The target is an Sm domain-containing protein from the archaeal group Candidatus Marsarchaeota. The site considered here is a patch of strands and adjoining loops, approached by an antibody Fv.

Target sequence: MKGEKAKVESPTKYIKNALNTQVLVRLKDGSQFVGKLINYDSVMNLILVESKEVDQNGNPQVNLGKVLIRGSNIIFVKVG

Starting Fv: VH: QITLKESGPTLVKPTQTLTLTCTFSGFSLSTSRKNISWIRQPPGKALEWLASISWTGVKYYNPSLKSRLTVTKDTSKNQVVLTMTNMDPVDTATYYCARTENGALAYWGQGTLVTVSS VL: DIQMTQSPSSLSTSVGDRVTITCRASQDVFNLLAWYQQKPGKAPKLLIYDATSLQSGVASRFSGSGSGTDFTFTISSLQPEDVATYFCQQYDSDPWTFGQGTKLEIK

This is the structural model for those sequences.
């Protein structure tokens, strides 16, 4: 579920507050990943650790460890 | 040249299980990081997404059909297999396998018509 | 499920004409929308992805525009080989859903 459009807050501040927390990332190809966000850049490339590919219910299926996710492939990042 | 080809039965009786195989050439499932999807199209109707399997082997299903679908991957044969249980005449359709590129379905097999009839 | 509604359902026009087809999503799909061409007995062919990006090897007379819920597909100058059915598809949310299509014919 995508959240509502809220106040004007930069996407960078939103993702910065997610550092060192678990995030859910959905990619354009429909795949989903959970992992601990340890770094990002201005184009939303993400580095996750302890990452897993998850099914549609969020249940872990495959352990991937440390991954780089290119920002251009991301549909959303769910924080919290 | 990237090609995908669907194979399997063209006639299935109601209640039977359909098994379709997608065979790939021009790329390798074992070394590529590509997701494969199954889509069907009843005659004269809209396309319907059935299932996808990611390069890591994680499976994604259309929720309305999830109880009837299984998708698996055999990287040694460069194949993806779809199984659909309890077939009904309303499942008569052309079945396609396809590969995602940039989020969209860029490569398609030629499709195989499956008729479900007594 | 996100419903994709296309308009018109069919269209008959002349070679050289500009063709416009619209697609409306029942909820925001951002730019995560593709357009496909399908000829009878053939698999769909991807023309446009991410609402506006032309797929490699596709003729420049095809274009897409829009974002959010309202999308437009345009053929700038219709050619005889463009007779086909055209579909939109969203890939924002599971299940991926397709429009019912617009059948394009030449007078």
């Amino acid at each position: 579920m995508k959240g509502e459009k809220a106040k004007v807050e930069s996407p960078t501040k939103y993702i910065k507050n997610a550092l060192n927390t678990q995030v859910l990332v959905r990619l354009k190809d429909g795949s989903q990943f959970v992992g601990k966000l340890i770094n990002y850049d201005s184009v939303m490339n993400l580095i996750l650790v302890e990452s897993k590919e998850v099914d549609q219910n969020g249940n872990p299926q495959v352990n991937l460890g440390k991954v780089l996710i290119r920002g251009s492939n991301i549909i959303f990042v769910k924080v919290g | 040249q990237i090609t995908l080809k669907e194979s399997g039965p063209t006639l299935v009786k109601p209640t039977q299980t359909l098994t379709l195989t997608c065979t790939f050439s021009g790329f390798s499932l074992s070394t590529s990081r590509k997701n494969i999807s199954w889509i069907r199209q009843p005659p004269g109707k809209a396309l319907e997404w059935l299932a996808s399997i990611s390069w890591t082997g994680v499976k994604y299903y259309n929720p309305s059909l999830k109880s009837r679908l299984t998708v698996t991957k055999d990287t040694s044969k460069n194949q993806v297999v779809l199984t659909m249980t309890n077939m009904d005449p309303v499942d008569t359709a052309t079945y396609y396998c396809a590969r995602t590129e940039n989020g969209a379905l860029a490569y398609w097999g030629q499709g195989t018509l499956v008729t479900v009839s007594s | 499920d996100i419903q994709m509604t296309q308009s018109p359902s069919s269209l008959s026009t002349s070679v050289g004409d500009r063709v416009t087809i619209t697609c409306r999503a029942s909820q925001d799909v951002f730019n995560l929308l593709a357009w496909y061409q399908q000829k009878p007995g053939k698999a769909p062919k991807l023309l446009i992805y991410d609402a506006t990006s032309l797929q490699s090897g596709v003729a420049s007379r095809f274009s897409g525009s829009g974002s959010g819920t309202d999308f437009t597909f345009t053929i700038s100058s219709l050619q005889p080989e463009d007779v086909a059915t055209y579909f939109c598809q969203q890939y924002d949310s599971d299940p991926w859903t397709f429009g019912q299509g617009t059948k394009l014919e030449i007078k």

Antibody residues carry the prefix VH or VL, and residues without a prefix belong to the target. Numbering runs sequentially along each chain and follows no antibody scheme. In the starting model, VH lies against strand residues S31, E53, Q61 and V62 and loop residues D29, D55 and Q56, while VL meets R26, K28, D29, Q56 and I75. All structures and effects on binding are computed, and none has been tested in an experiment. Each design is made from, and compared with, the best sequence up to that point, called the baseline.

Design 1 carries VH Y60V in CDR-H2. The tyrosine rests against S31, D55 and Q56, and forms hydrogen bonds with E53 and the backbone of Q32 and V54. Predicted affinity decreases sharply, and the starting Fv remains the baseline. The variant cannot be placed reliably on the target, so its contacts are unknown. Valine is short and has no polar group, and it probably cannot replace either the reach or the hydrogen bonding of tyrosine.

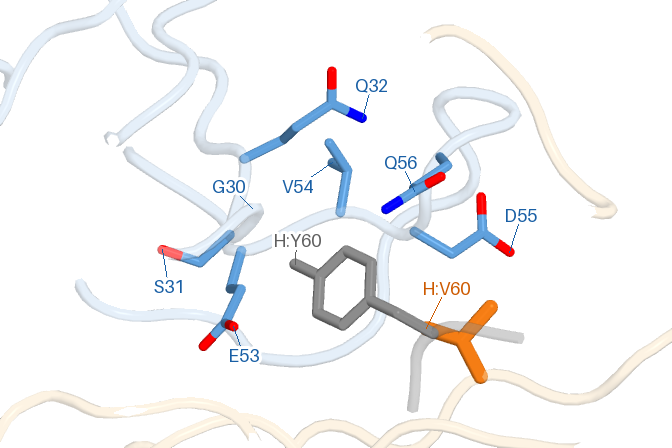
VH Y60V, with the old side chain in gray, the new one in orange and target residues, including S31, E53, D55 and Q56, in blue. Throughout, dashed lines are the polar contacts of just the one model drawn; only those that persist from model to model count as bonds in the text.

Design 2 alters the next residue with VH Y61A. This tyrosine makes a hydrogen bond to Q56 through its backbone. Predicted affinity is essentially unchanged, and the substitution is not carried forward. Alanine keeps the same bond, which suggests that the main chain matters here and the aromatic ring adds little.

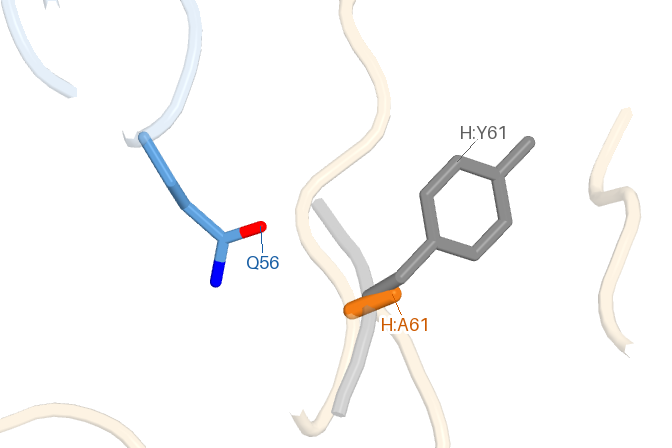
VH Y61A beside target Q56.

In design 3, VH V58T replaces a CDR-H2 valine that lies against E53, Q61 and V62. The result is a large predicted loss, and valine stays. No dependable model of the complex emerges. Threonine is about the size of valine but exchanges a methyl group for a hydroxyl, so the likely cost is polarity where the target offers V62 and the aliphatic portions of its neighbors.

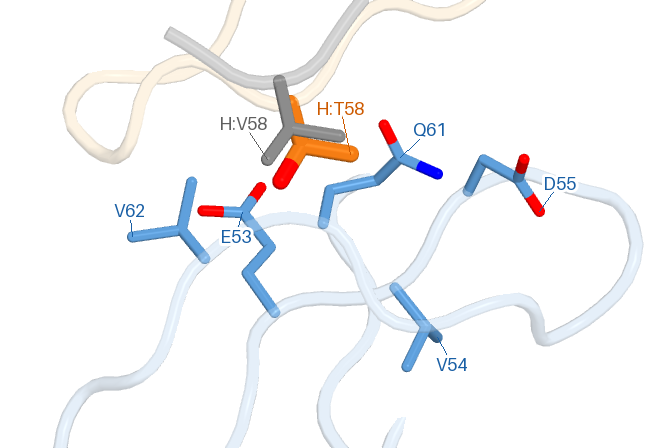
VH V58T laid onto the baseline pose, near target E53, Q61 and V62.

Design 4 introduces VL W96E in CDR-L3, where the tryptophan contacts the loop residue D29. It underperforms the baseline in silico by a wide margin and is set aside. Its position on the target is uncertain. Glutamate would remove a broad packing surface and bring a negative charge close to that of D29, and either change could account for the loss.

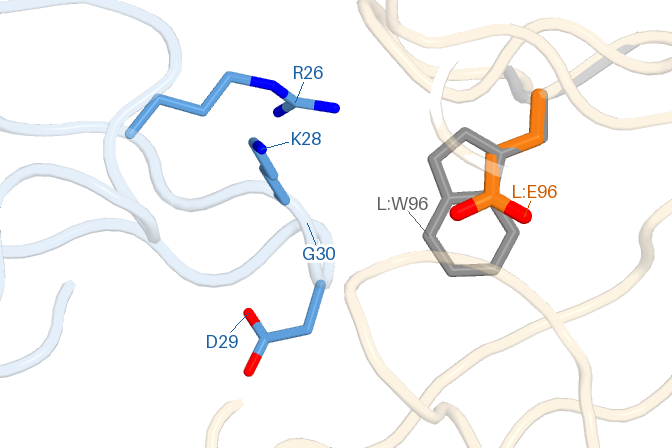
VL W96E superimposed on the baseline pose, with target R26, K28, D29 and G30.

Design 5 carries VH T56A. This CDR-H2 threonine hydrogen-bonds to E53 and touches V62. Predicted affinity falls steeply, leaving the baseline as it is. The modeled complex is too uncertain for contacts to be assigned, but alanine has no hydroxyl, and loss of the bond to E53 is a plausible cause.

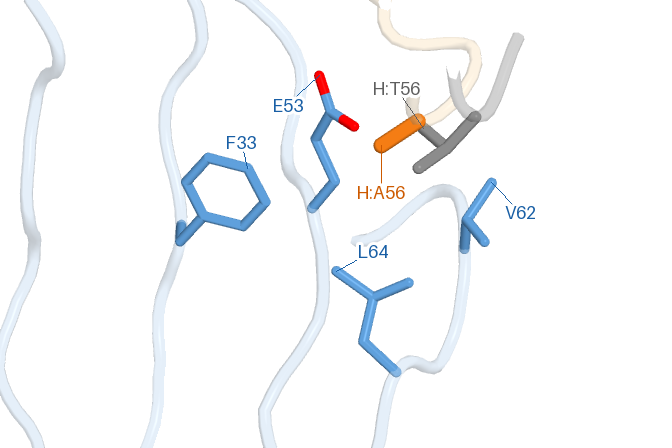
VH T56A laid onto the baseline pose, with target E53, V62 and L64.

Design 6, VH Y60F, changes the tyrosine that lies over S31, D55 and Q56 and bonds to E53 and the target backbone. A large predicted loss follows, and tyrosine is retained. The variant has no well-defined binding mode. Because phenylalanine lacks only the hydroxyl, the comparison suggests that the ring is insufficient without a hydrogen-bonding group at its tip.

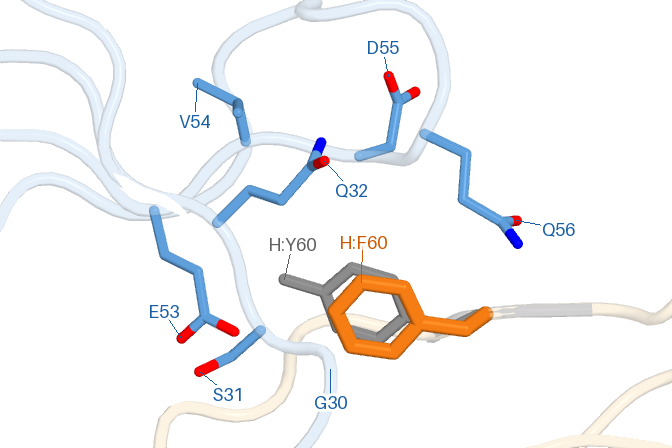
VH Y60F superimposed on the baseline pose, near target S31, Q32, E53 and V54.

Design 7 carries VH Y60D, exchanging the same tyrosine, with its bonds to Q32, E53 and V54, for an acidic residue. Predicted affinity decreases greatly, and the substitution is dropped. No contacts can be read with confidence. Aspartate is polar, but it is short and normally cannot donate a side-chain hydrogen bond. Its charge may also be unwelcome near E53 and D55.

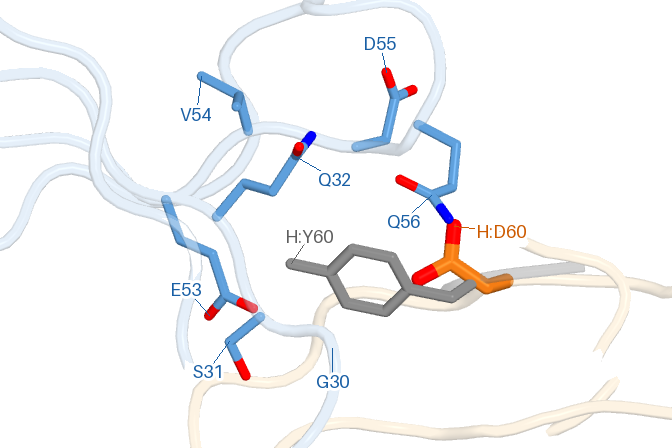
VH Y60D among target S31, E53, D55 and Q56.

Design 8 carries VH Y60R, placing a basic residue where the tyrosine contacts S31, Q32 and the stretch from E53 to Q56. It outperforms the starting Fv in silico and becomes the baseline. The arginine hydrogen-bonds to the backbone of G30 and lies against G30 and Q56. Like tyrosine, and unlike valine, phenylalanine or aspartate, it carries a hydrogen-bond donor at the end of a long side chain, which may be what this position requires. It also comes close to the positive charge of R26, an apparently tolerated arrangement. The contacts alone do not explain why it surpasses tyrosine.

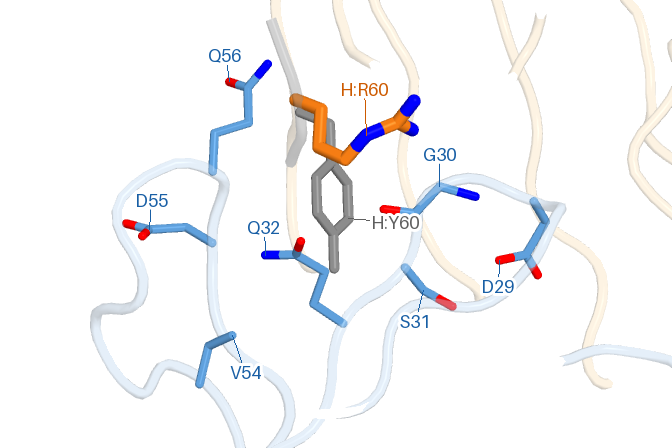
VH Y60R with target D29, G30, S31 and Q56.

Design 9 adds VL Y91V to the baseline containing VH Y60R. This CDR-L3 tyrosine only grazes K28 and I75. Predicted affinity decreases, and the substitution is not kept. Valine makes the same marginal contacts, so the interface offers no direct explanation. The larger ring may help support the surrounding antibody loops.

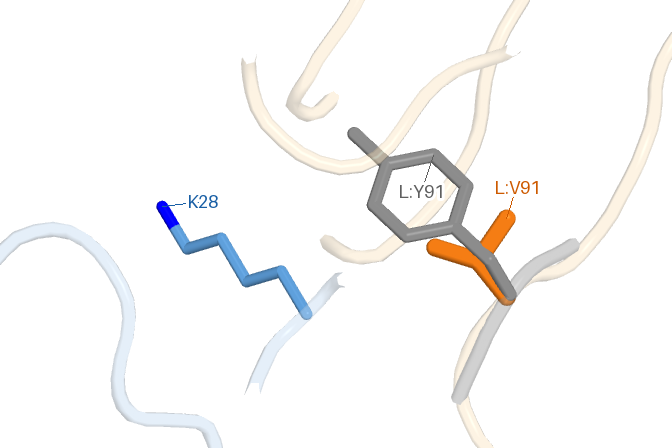
VL Y91V near target K28.

In design 10, VL D92E lengthens a CDR-L3 residue whose backbone hydrogen-bonds to R26. The design performs on a par with the baseline in silico, and aspartate stays. Glutamate preserves the backbone bond, as might be expected of a contact that does not directly involve the side chain.

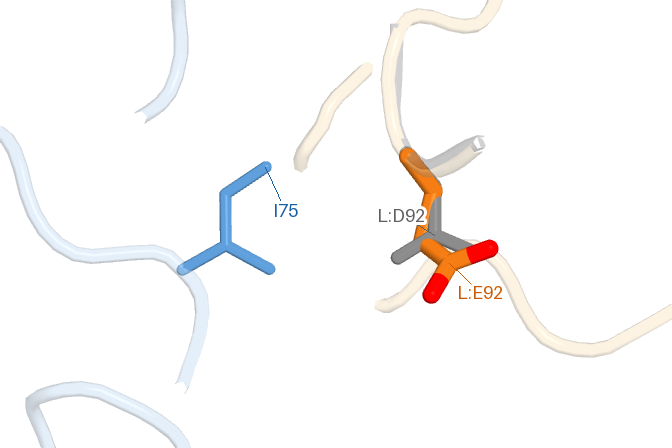
VL D92E near target I75.

Design 11 introduces VL D50W in CDR-L2, where the aspartate forms a salt bridge with K28. The predicted loss is large, and the baseline is unchanged. The variant finds no convincing placement on the target. Tryptophan cannot supply the countercharge for K28, and its bulk may also crowd the loop. This one substitution does not separate the two effects.

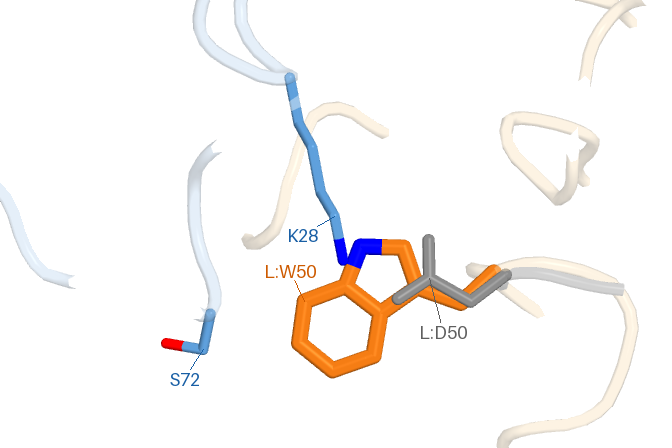
VL D50W laid onto the baseline pose, with target K28 and S72.

Design 12 carries VH T56S, at the threonine that bonds to E53 and contacts V62. Predicted affinity increases, and the substitution joins VH Y60R in the baseline. Serine keeps both contacts, and the neighboring VH W55 now settles against L64. Taken with the alanine variant, this points to the hydroxyl as the useful part of the side chain. Removing the threonine methyl group may let the loop adjust enough to bring the tryptophan onto the target.

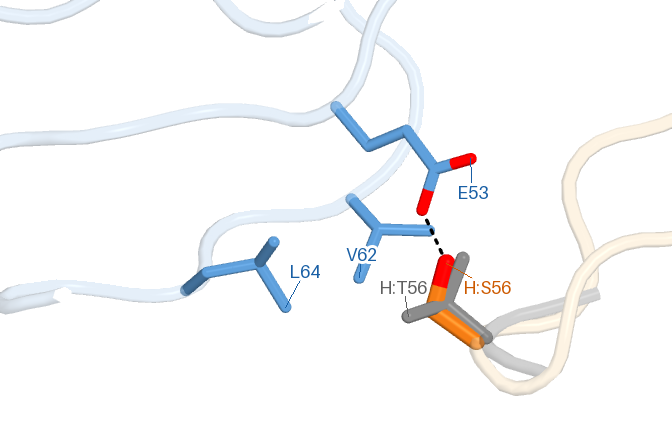
VH T56S with target E53, V62 and L64.

In design 13, VH N35K replaces a CDR-H1 asparagine that hydrogen-bonds to D29. The design strongly underperforms in silico, and asparagine is retained. Its bound arrangement is unresolved. Although lysine could in principle pair with D29, the longer side chain may fit poorly in a space where a short amide already reaches the target.

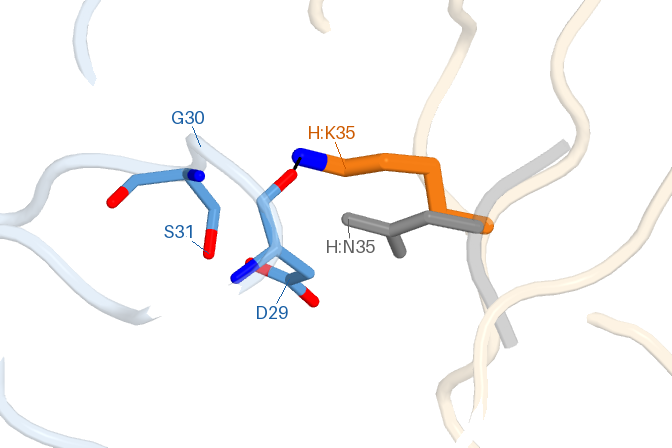
VH N35K beside target D29, G30 and S31.

Design 14 carries VL F30R in CDR-L1. In the current baseline model, the phenylalanine contacts K2 and A6 near the target's N terminus. The substitution gives a predicted gain and is carried forward with VH T56S/Y60R. The arginine lies against the strand residue I75 instead, and VH T100 in CDR-H3 regains a contact with D29 seen in the starting model. No salt bridge is modeled for the new residue. The benefit may come from packing against a strand in place of a possibly mobile terminus, or from a small shift in how the Fv sits.

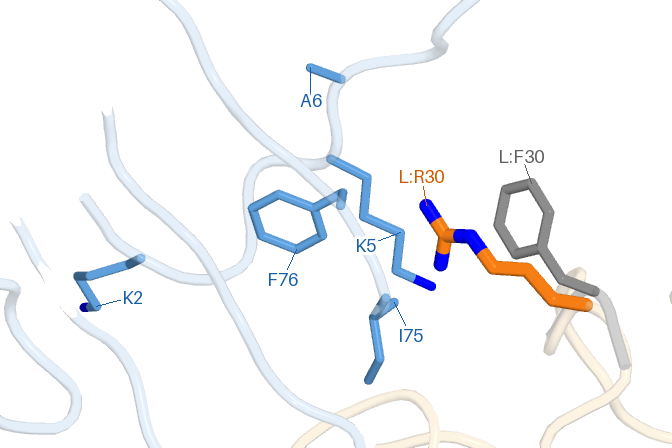
VL F30R with target K2, A6, I75 and F76.

Design 15 introduces VH R60S. In this baseline, the arginine hydrogen-bonds to the backbone of both D29 and G30, contacts G30 and Q56, and remains near R26. Predicted affinity drops sharply, so arginine stays. The variant yields no trustworthy complex. Serine removes the pairing of like charges and can donate a hydrogen bond, but it is probably too short to reach the target backbone. This agrees with the other variants at the position, which suggest that length and a donor are needed together.

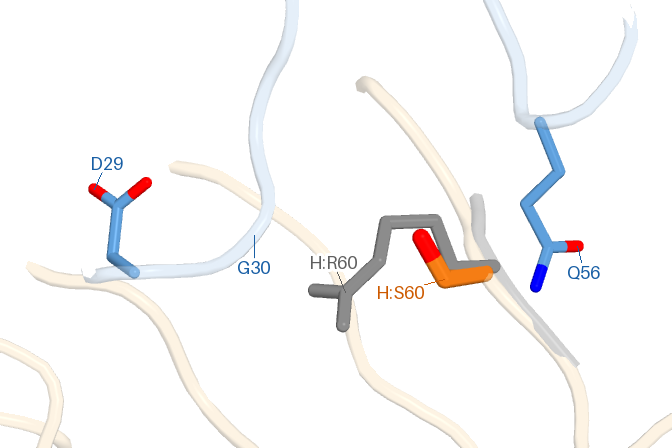
VH R60S superimposed on the baseline pose, with target D29, G30 and Q56.

Design 16 carries VH N35R, at the asparagine that bonds to D29. It shows a predicted loss and is not adopted. The arginine lies against D29, hydrogen-bonds to S31 and forms a salt bridge with E53. Elsewhere, however, VH V58 loses contact with D55, and the backbone of VL D92 loses its bond to R26. Accommodating the long side chain appears to disturb the wider interface by more than the new interactions repay. The loss is smaller than with lysine, but both basic residues fare worse than the compact asparagine.

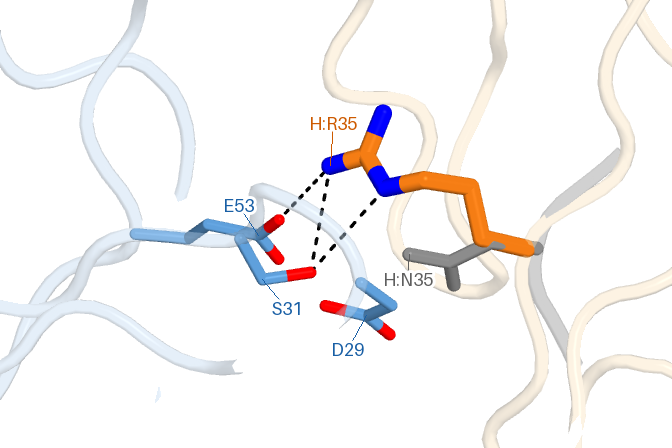
VH N35R with target D29, S31 and E53.

The best of the series is design 14, which combines VH T56S/Y60R with VL F30R. Its predicted affinity is far higher than that of the starting Fv, and its interface is modeled with confidence.

Final Fv: VH: QITLKESGPTLVKPTQTLTLTCTFSGFSLSTSRKNISWIRQPPGKALEWLASISWSGVKRYNPSLKSRLTVTKDTSKNQVVLTMTNMDPVDTATYYCARTENGALAYWGQGTLVTVSS VL: DIQMTQSPSSLSTSVGDRVTITCRASQDVRNLLAWYQQKPGKAPKLLIYDATSLQSGVASRFSGSGSGTDFTFTISSLQPEDVATYFCQQYDSDPWTFGQGTKLEIK

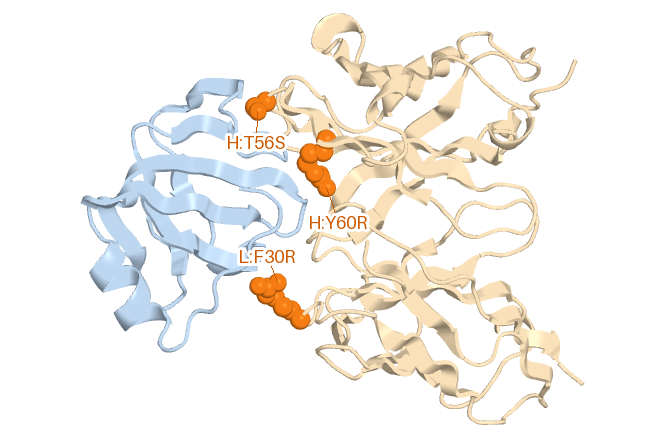
The final complex, with the target in pale blue, the Fv in pale orange and the side chains of VH T56S/Y60R and VL F30R as orange spheres.

Against this target, the predictions favor a binder that engages both the R26–G30 segment and the surface around E53 and V62, with much of the interface carried by CDR-H2. VH position 60 does best with a long hydrogen-bond donor that reaches the target backbone, arginine ahead of tyrosine. VH position 56 favors a small hydroxyl residue directed at E53, serine ahead of threonine, and VH position 58 favors nonpolar valine over threonine. In the final model, VH S54 also bonds to E53 and VH W55 contacts L64, although neither is varied here. Around D29, the preferred residues are a compact asparagine at VH position 35 and a broad aromatic side chain at VL position 96.

Elsewhere on VL, the predictions favor aspartate at position 50 opposite K28, arginine over phenylalanine at position 30 beside I75, and tyrosine over valine at position 91. The salt bridge from VL D94 to R26 and the contacts of VL L32 with K28 and I75 are present in both the starting and final models but are not probed. VH position 61 and VL position 92 bond through their backbones and tolerate the substitutions tried. The changes to avoid, by these predictions, are shortening VH residue 60 or removing its donor, removing the hydroxyl of VH residue 56, adding polarity at VH position 58, placing an acid at VL position 96, and trading the partner of K28 for a bulky neutral residue. Long basic side chains at VH position 35 are also disfavored, despite the acidic target residues nearby.